# Shaping a minibinder against the β-sheet of TsaE

A phenylalanine on a β-strand near the amino terminus was the landmark of this site on TsaE, the bacterial tRNA threonylcarbamoyladenosine biosynthesis protein. A helical minibinder of 67 residues was modelled against that strand and its neighbours.

Target sequence: MLHTQFLANESETLALGTSWASSLHAPLVVYLQGDLGAGKTTFTRGLLRGMGHDGAVKSPTYAIVESYPLAQQTVHHFDLYRFATPDEWEDAGLDDLIANSICLIEWAEQGGDYVPAPDLLIQLTHQENGRLCTIKAVSAQGKEALQQWTN

Starting binder sequence: QVVPPMTEEDARPQVDKQFKRLTFDQKEQYLEALYNVLQEPAKTNPEVRAMFNVVQRAMPELAAEAQ

Predicted complex (target, then binder):
């Protein structure tokens, strides 16, 4: 199951993130894919605001993970950009965070097979006048979330 | 419950919906970006192929509109 959308500006990326807030239910694994500055953190900020977060949202590039214990569910926002080797996932004990949570994972490829398999793949690609977003459901849970969001 | 696979009949309305809100240059960027992103995964994933086939047909249709 695949959704595609053109995003003309940062406000549209933010709004897309917010629109997902009621369709993502723990447990869920979401890969956020795209180059630096493609809008992964902006999408995440919109999503977390839609779930009731009223604070700052930054990519945890140095801290690896930032956790948001929200009213309905906990969200863990990961950034694996600085991983030297994939086994850093296990060494940091990150598997302990997965249960009963929504995991948003930037640069998931840096963790290789140690990172849990995705339910949704969200890709943001730079364009001359905006960004392309593609959202691919990979699991039954991902398909259900995308179907609910589309309705 | 089993979710039915996405078909071309499901995919075309998505493209048409984007086109309603995009300028001509943005439509070109949208289709070209989709072509590049979907080409390889479309070889092995039928749902991605459904969208890719729609994109491939929409590209010459858009070019004809420019003339």
């Amino acid at each position: 199951m695949l959704h595609t959308q053109f995003l003309a500006n940062e406000s549209e990326t933010l709004a897309l993130g917010t629109s997902w807030a009621s369709s993502l239910h723990a447990p869920l694994v979401v890969y956020l894919q795209g180059d630096l500055g493609a809008g992964k953190t902006t999408f995440t900020r919109g999503l977390l605001r839609g779930m009731g977060h009223d604070g700052a949202v930054k990519s945890p590039t140095y801290a690896i993970v930032e956790s948001y214990p929200l009213a309905q569910q906990t969200v863990h926002h990961f950034d694996l950009y600085r991983f030297a080797t994939p086994d850093e996932w296990e060494d940091a004990g990150l598997d302990d965070l997965i249960a009963n949570s929504i995991c948003l994972i930037e640069w998931a490829e840096q963790g290789g097979d140690y990172v849990p398999a995705p339910d949704l793949l969200i890709q943001l690609t730079h364009q001359e006048n905006g960004r392309l977003c593609t959202i691919k459901a990979v699991s039954a849970q991902g398909k259900e979330a995308l179907q609910q969001w589309t309705n | 419950q089993v979710v039915p696979p996405m078909t071309e009949e499901d995919a075309r309305p998505q493209v048409d919906k984007q086109f309603k809100r995009l300028t001509f240059d943005q439509k070109e960027q949208y289709l070209e970006a989709l072509y590049n992103v979907l080409q390889e995964p479309a070889k092995t994933n039928p749902e991605v192929r459904a969208m890719f086939n729609v994109v491939q047909r929409a590209m010459p249709e858009l070019a004809a509109e420019a003339q």

All structures, and all judgements of whether binding rose, fell or held, were computed rather than measured.

In the starting model, the binder's first helix ran along the target strand from Leu2 to Phe6, hydrogen bonding to its backbone. The second helix covered the target's Thr4, Phe6 and Leu132, and the third lay by the target's Met1 and Leu2. Each step made one replacement in the binder that ranked highest at the time, called the template.

## The rim and face of the sheet

Predicted binding to the target under p.Asn45Asp was greatly improved. Asn45, in the loop before the binder's third helix, had only grazed the target's Lys136. Aspartate, similar in size but negatively charged, formed a salt bridge with it. The binder's Glu47 now paired with that lysine too, and the binder's Lys17 gained a hydrogen bond to the backbone of the target's Asn151. Matching the lysine's charge was the likely source of the gain, and this variant became the template.

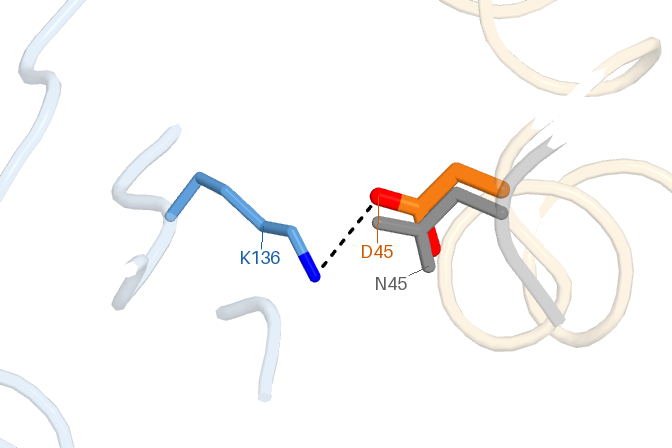
Close-up of p.Asn45Asp, with the old side chain in gray, the new one in orange and the target's Lys136 in blue. The close-ups each come from a single predicted structure, whose polar contacts are dashed; the text follows the consensus of the predictions, so the two can differ.

With p.Leu34Ala, computed binding came out weaker than for the template. Leu34, on the binder's second helix, had rested against the target's Thr4 and Leu132, whereas alanine scarcely reached Leu132. Nearby contacts shifted as well, and the binder's Tyr30 and Met51 lost their packing against the target's Gln5 and Thr4, respectively. The shorter side chain probably left the centre of the interface underfilled, so leucine stayed.

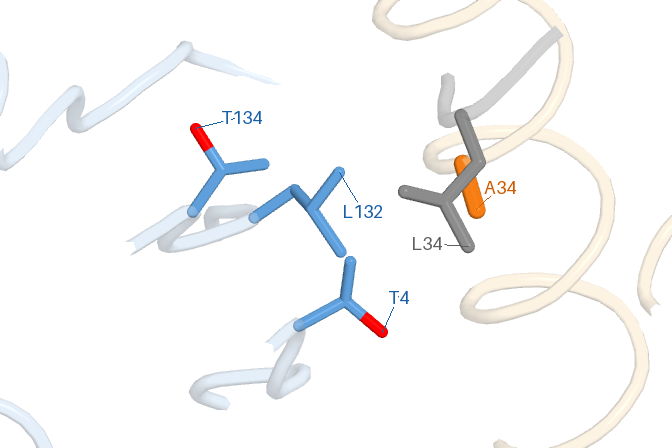
Close-up of p.Leu34Ala with the target's Thr4, Leu132 and Thr134.

With p.Tyr30Phe in place, predicted binding fell sharply. Tyr30, also on the binder's second helix, had lain against the target's Thr4, Gln5, Phe6 and Leu132 while hydrogen bonding to Thr4. The variant could not be placed reliably on the target, leaving its contacts unknown. Because phenylalanine lacks only the hydroxyl, the result suggested that this group helped fix the ring in position. Tyrosine was kept.

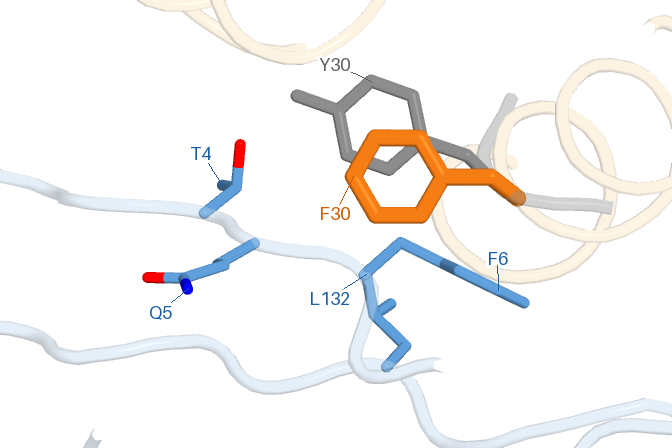
The p.Tyr30Phe variant laid onto the earlier design's pose, beside the target's Thr4, Gln5, Phe6 and Leu132.

## The strand edge and the target's amino terminus

Relative to the template, p.Gln14Ile was predicted to bind about the same. Gln14, on the binder's first helix, had hydrogen bonded to the backbone of the target's Leu2 and Thr4. Isoleucine has no polar side-chain group and merely brushed those residues and the target's His3. The link from the binder's Lys17 to the target's Asn151 also disappeared. These hydrogen bonds apparently offered little net benefit, perhaps because polar groups must give up water to form them. The template retained glutamine.

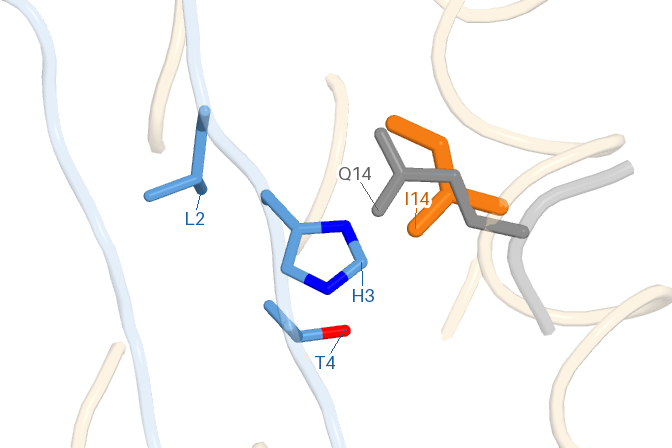
Close-up of p.Gln14Ile with the target's Leu2, His3 and Thr4.

The binder with p.Arg21Ala underperformed the template in the predictions. Farther along the binder's first helix, Arg21 had combined a hydrogen bond to the backbone of the target's Phe6 with a salt bridge to the target's Glu12. Alanine made no lasting contact, and the binder's Lys17 again lost its bond. Since that loss had been tolerated in the previous step, the missing reach and charge of arginine were the likelier cause. The replacement was set aside.

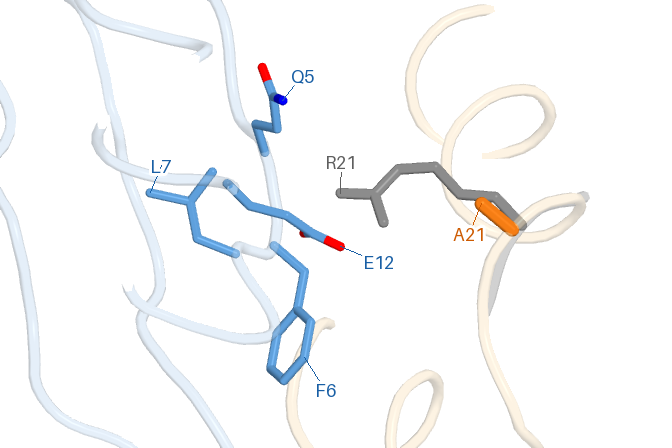
Close-up of p.Arg21Ala with the target's Gln5, Phe6, Leu7 and Glu12.

Owing to p.Glu47Trp, the modelled complex weakened greatly. Glu47, on the binder's third helix, had hydrogen bonded to the backbone of the target's Met1 and paired with the target's Lys136. No dependable arrangement of the complex emerged with tryptophan. The replacement removed a charge and added a bulky ring in a polar spot, and this step alone could not separate those effects. Glutamate remained.

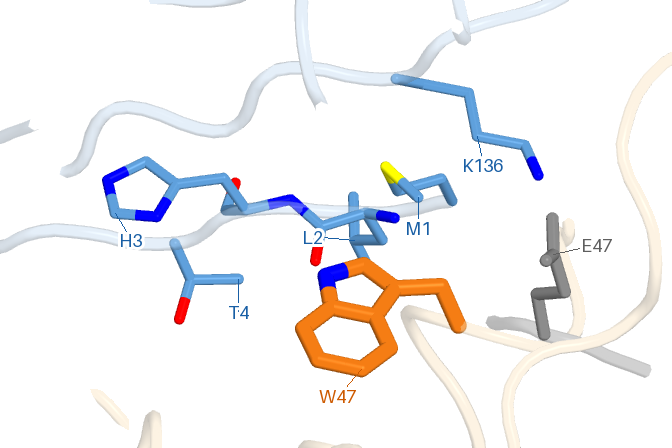
The p.Glu47Trp variant laid onto the earlier design's pose, with the target's Met1 through Thr4 and Lys136.

Under p.Glu47Gln, predicted binding to the target was impaired. Glutamine, nearly the same shape as glutamate, preserved the hydrogen bond to the target's Met1 backbone and packed against that residue. However, the salt bridge to the target's Lys136 was gone, as was the bond from the binder's Lys17. This closer comparison suggested that the negative charge itself mattered, and the template was unchanged.

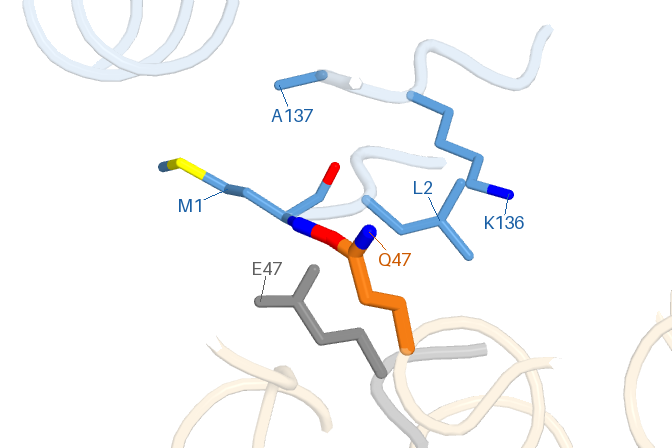
Close-up of p.Glu47Gln with the target's Met1, Leu2, Lys136 and Ala137.

## The neighbouring strands and the target's carboxy-terminal helix

With p.Ala33Arg, computed binding came out far weaker than for the template. Ala33, on the binder's second helix, had sat against the target's Gln127 and Leu132. Arginine kept that packing and added a hydrogen bond to Gln127, but the binder's Gln29 came away from the target's Phe6, and the binder's Lys17 lost its bond. These changes did not readily explain so large a drop, although a long, charged side chain may have been costly to fit so close to the sheet. Arginine was not adopted.

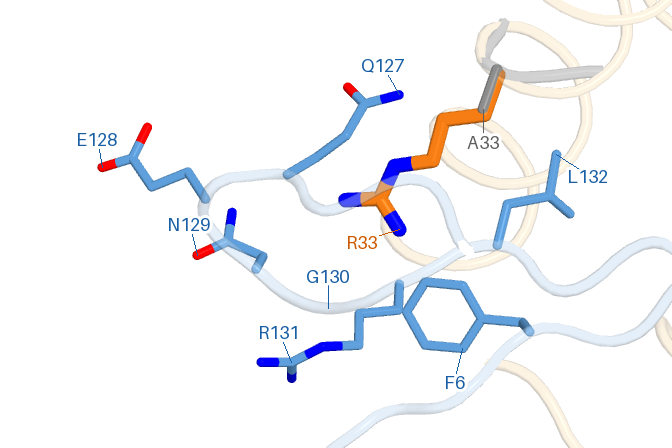
Close-up of p.Ala33Arg with the target's Phe6 and Gln127 through Leu132.

With p.Asp45Trp in place, predicted binding fell steeply. The binder's loop gave up the aspartate that had paired with the target's Lys136, and the variant had no trustworthy bound model. Lost charge was probably only part of the reason, because neutral asparagine had still allowed a defined interface in the starting design. The bulk of the indole ring may have added to the cost. Aspartate stayed.

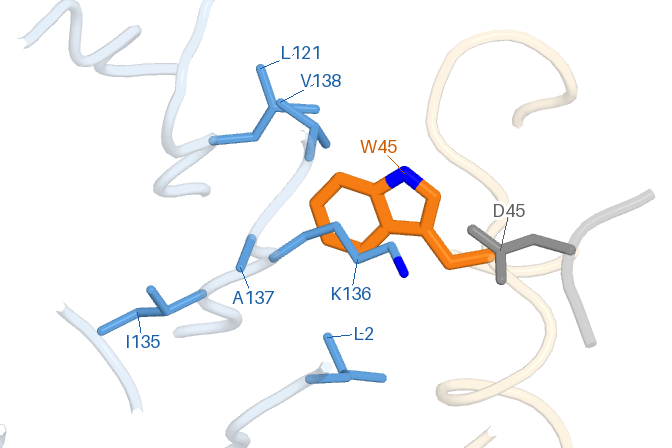
The p.Asp45Trp variant laid onto the earlier design's pose, near the target's Leu2, Leu121 and Ile135 through Val138.

Relative to the template, p.Val3Tyr was predicted to bind better. In the template, Val3 in the binder's amino-terminal loop had made only glancing contact with the target's Gln147. Tyrosine lay against the target's Met1 and its helical residues Lys143, Glu144 and Gln147, and hydrogen bonded to Glu144. A broad ring with a polar tip plausibly suited these long side chains, which offer carbon stems as well as polar ends. This variant, carrying Asp45 and Tyr3, became the template.

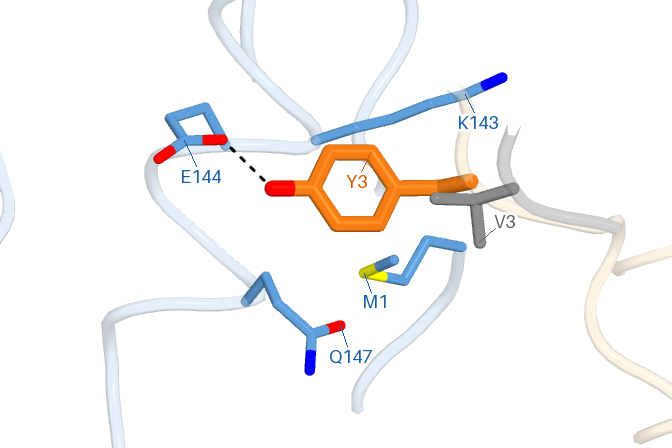
Close-up of p.Val3Tyr with the target's Met1, Lys143, Glu144 and Gln147.

## Polar contacts along the target's first strand

The binder with p.Glu47Leu was predicted to underperform the template by a wide margin. Leucine's side chain could supply neither the hydrogen bond to the target's Met1 backbone nor the salt bridge to its Lys136, and the binder's placement became uncertain. As leucine is much smaller than tryptophan, bulk alone seemed a poor explanation at this position. The milder loss with glutamine pointed to a need for hydrogen bonding, ideally with negative charge. Glutamate was retained.

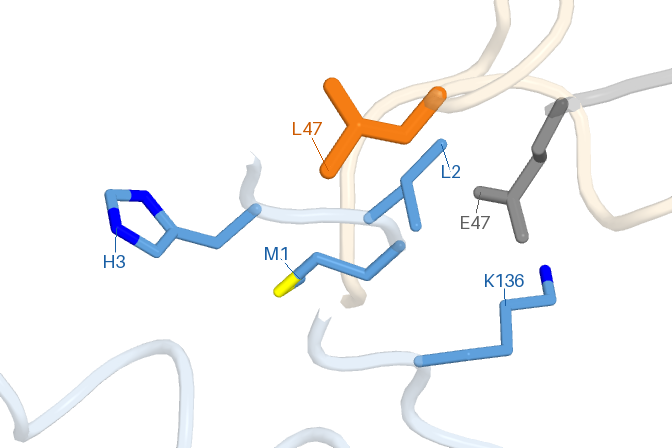
The p.Glu47Leu variant laid onto the earlier design's pose, with the target's Met1, Leu2, His3 and Lys136.

Owing to p.Arg21Tyr, the modelled complex weakened. Where the binder's arginine had engaged the target's Glu12 and Phe6 backbone, tyrosine found no persistent partner. Small and large neutral residues had now both fallen short here, implying that a flexible, positively charged hydrogen-bond donor counted for more than volume. The template kept arginine.

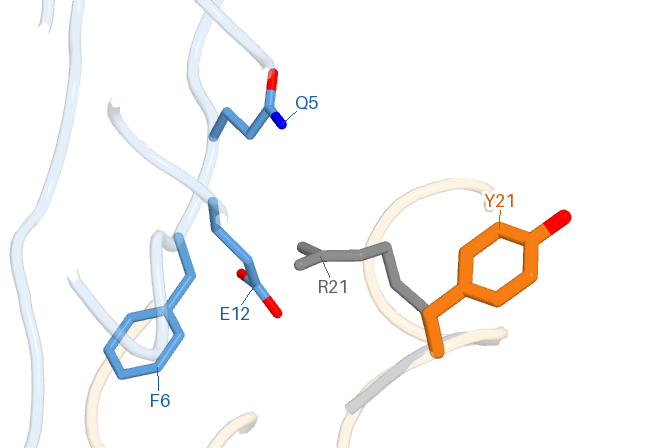
Close-up of p.Arg21Tyr with the target's Gln5, Phe6 and Glu12.

Predicted binding under p.Gln14Trp was severely impaired. The binder's glutamine had fitted against the backbone of the target's Leu2 and Thr4, but tryptophan yielded no convincing bound structure. Isoleucine had given up the same hydrogen bonds without evident cost, so the likelier problem was a large, rigid ring crowding the strand edge. The replacement was dropped.

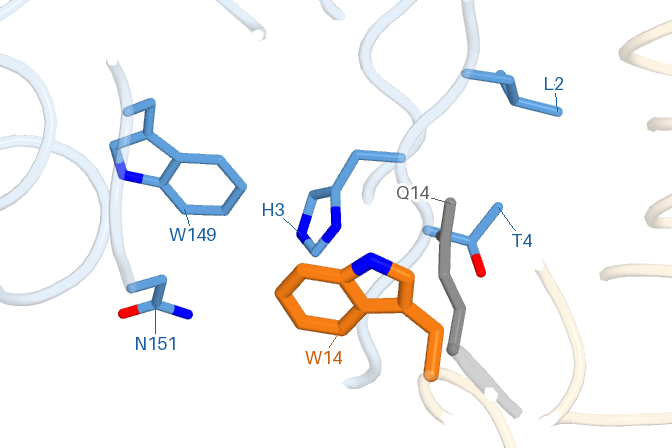
Close-up of p.Gln14Trp with the target's Leu2, His3, Thr4, Trp149 and Asn151.

## Packing around the margins of the site

With p.Gln26Ala, computed binding came out weaker than for the template. Gln26, early in the binder's second helix, had leaned on the target's Phe6, and alanine still did. Elsewhere, the binder's Tyr3 lost its packing with the target's Met1 and its hydrogen bond to the target's Glu144. The local contacts did not explain the result, though the binder may have settled slightly differently. Glutamine remained.

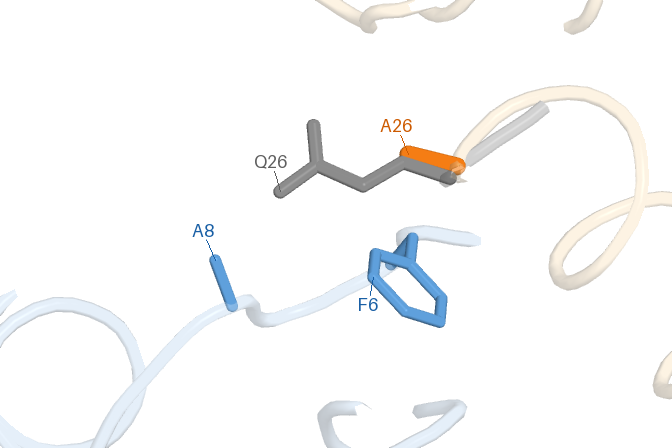
Close-up of p.Gln26Ala with the target's Phe6 and Ala8.

With p.Tyr3Leu in place, predicted binding fell. Leucine in the binder's amino-terminal loop still touched the target's Lys143 and Gln147, but no longer engaged its Met1 or Glu144. Together with the valine comparison, this suggested that an aliphatic side chain lacked the reach, the hydroxyl or both that suited tyrosine to this patch. Tyrosine was kept.

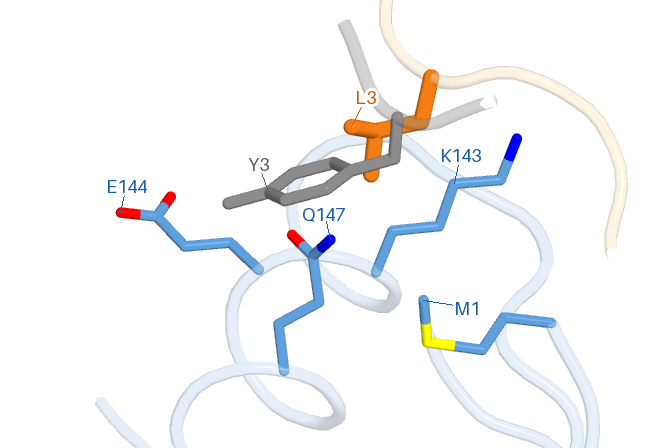
Close-up of p.Tyr3Leu with the target's Met1, Lys143, Glu144 and Gln147.

Relative to the template, p.Ala33Gly was predicted to bind better. Without alanine's methyl group, this position on the binder's second helix only skimmed the target's Gln127 and Leu132. A turn away, however, the binder's Gln29 gained packing against the target's Glu128 and a hydrogen bond to its backbone. Glycine usually costs helix stability, but here it may have let the helix approach the target's loop, a reading consistent with the poor result for arginine. The replacement was carried forward.

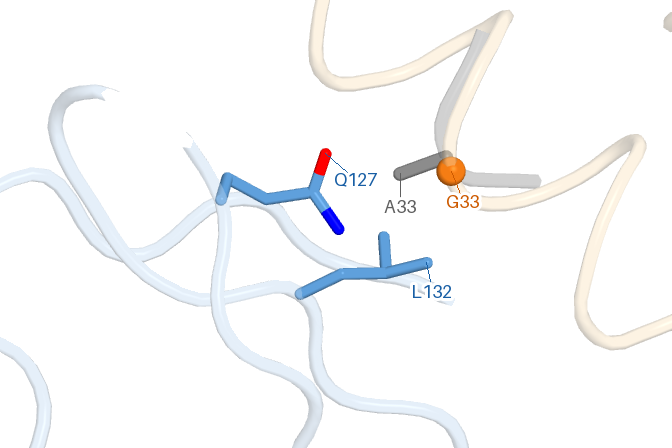
Close-up of p.Ala33Gly with the target's Gln127 and Leu132.

## The interface as a whole

The best design overall combined p.Val3Tyr, p.Ala33Gly and p.Asn45Asp. It was predicted to bind far better than the starting design, and its interface was modelled with confidence.

Final binder sequence: QVYPPMTEEDARPQVDKQFKRLTFDQKEQYLEGLYNVLQEPAKTDPEVRAMFNVVQRAMPELAAEAQ

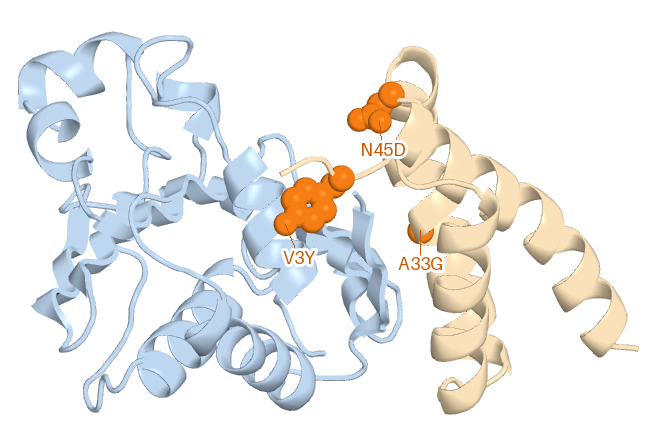
The whole final complex, with the target in pale blue, the binder in pale orange and the side chains that differ from the start as orange spheres.

At the centre, the predictions favored the binder's Tyr30, hydroxyl included, and Leu34 over the target's Thr4 and Leu132. Around them, they favored complementary charges, with the binder's Asp45 and Glu47 facing the target's Lys136 and the binder's Arg21 facing the target's Glu12. At the margins, they preferred tyrosine at binder position 3 against the target's carboxy-terminal helix, glutamine over alanine at 26, and glycine at 33, where room appeared scarce. Binder position 14 accepted either glutamine or isoleucine.

The predictions argued against trimming the central side chains, neutralizing those charged partners, or introducing bulk at binder positions 14, 33, 45 and 47.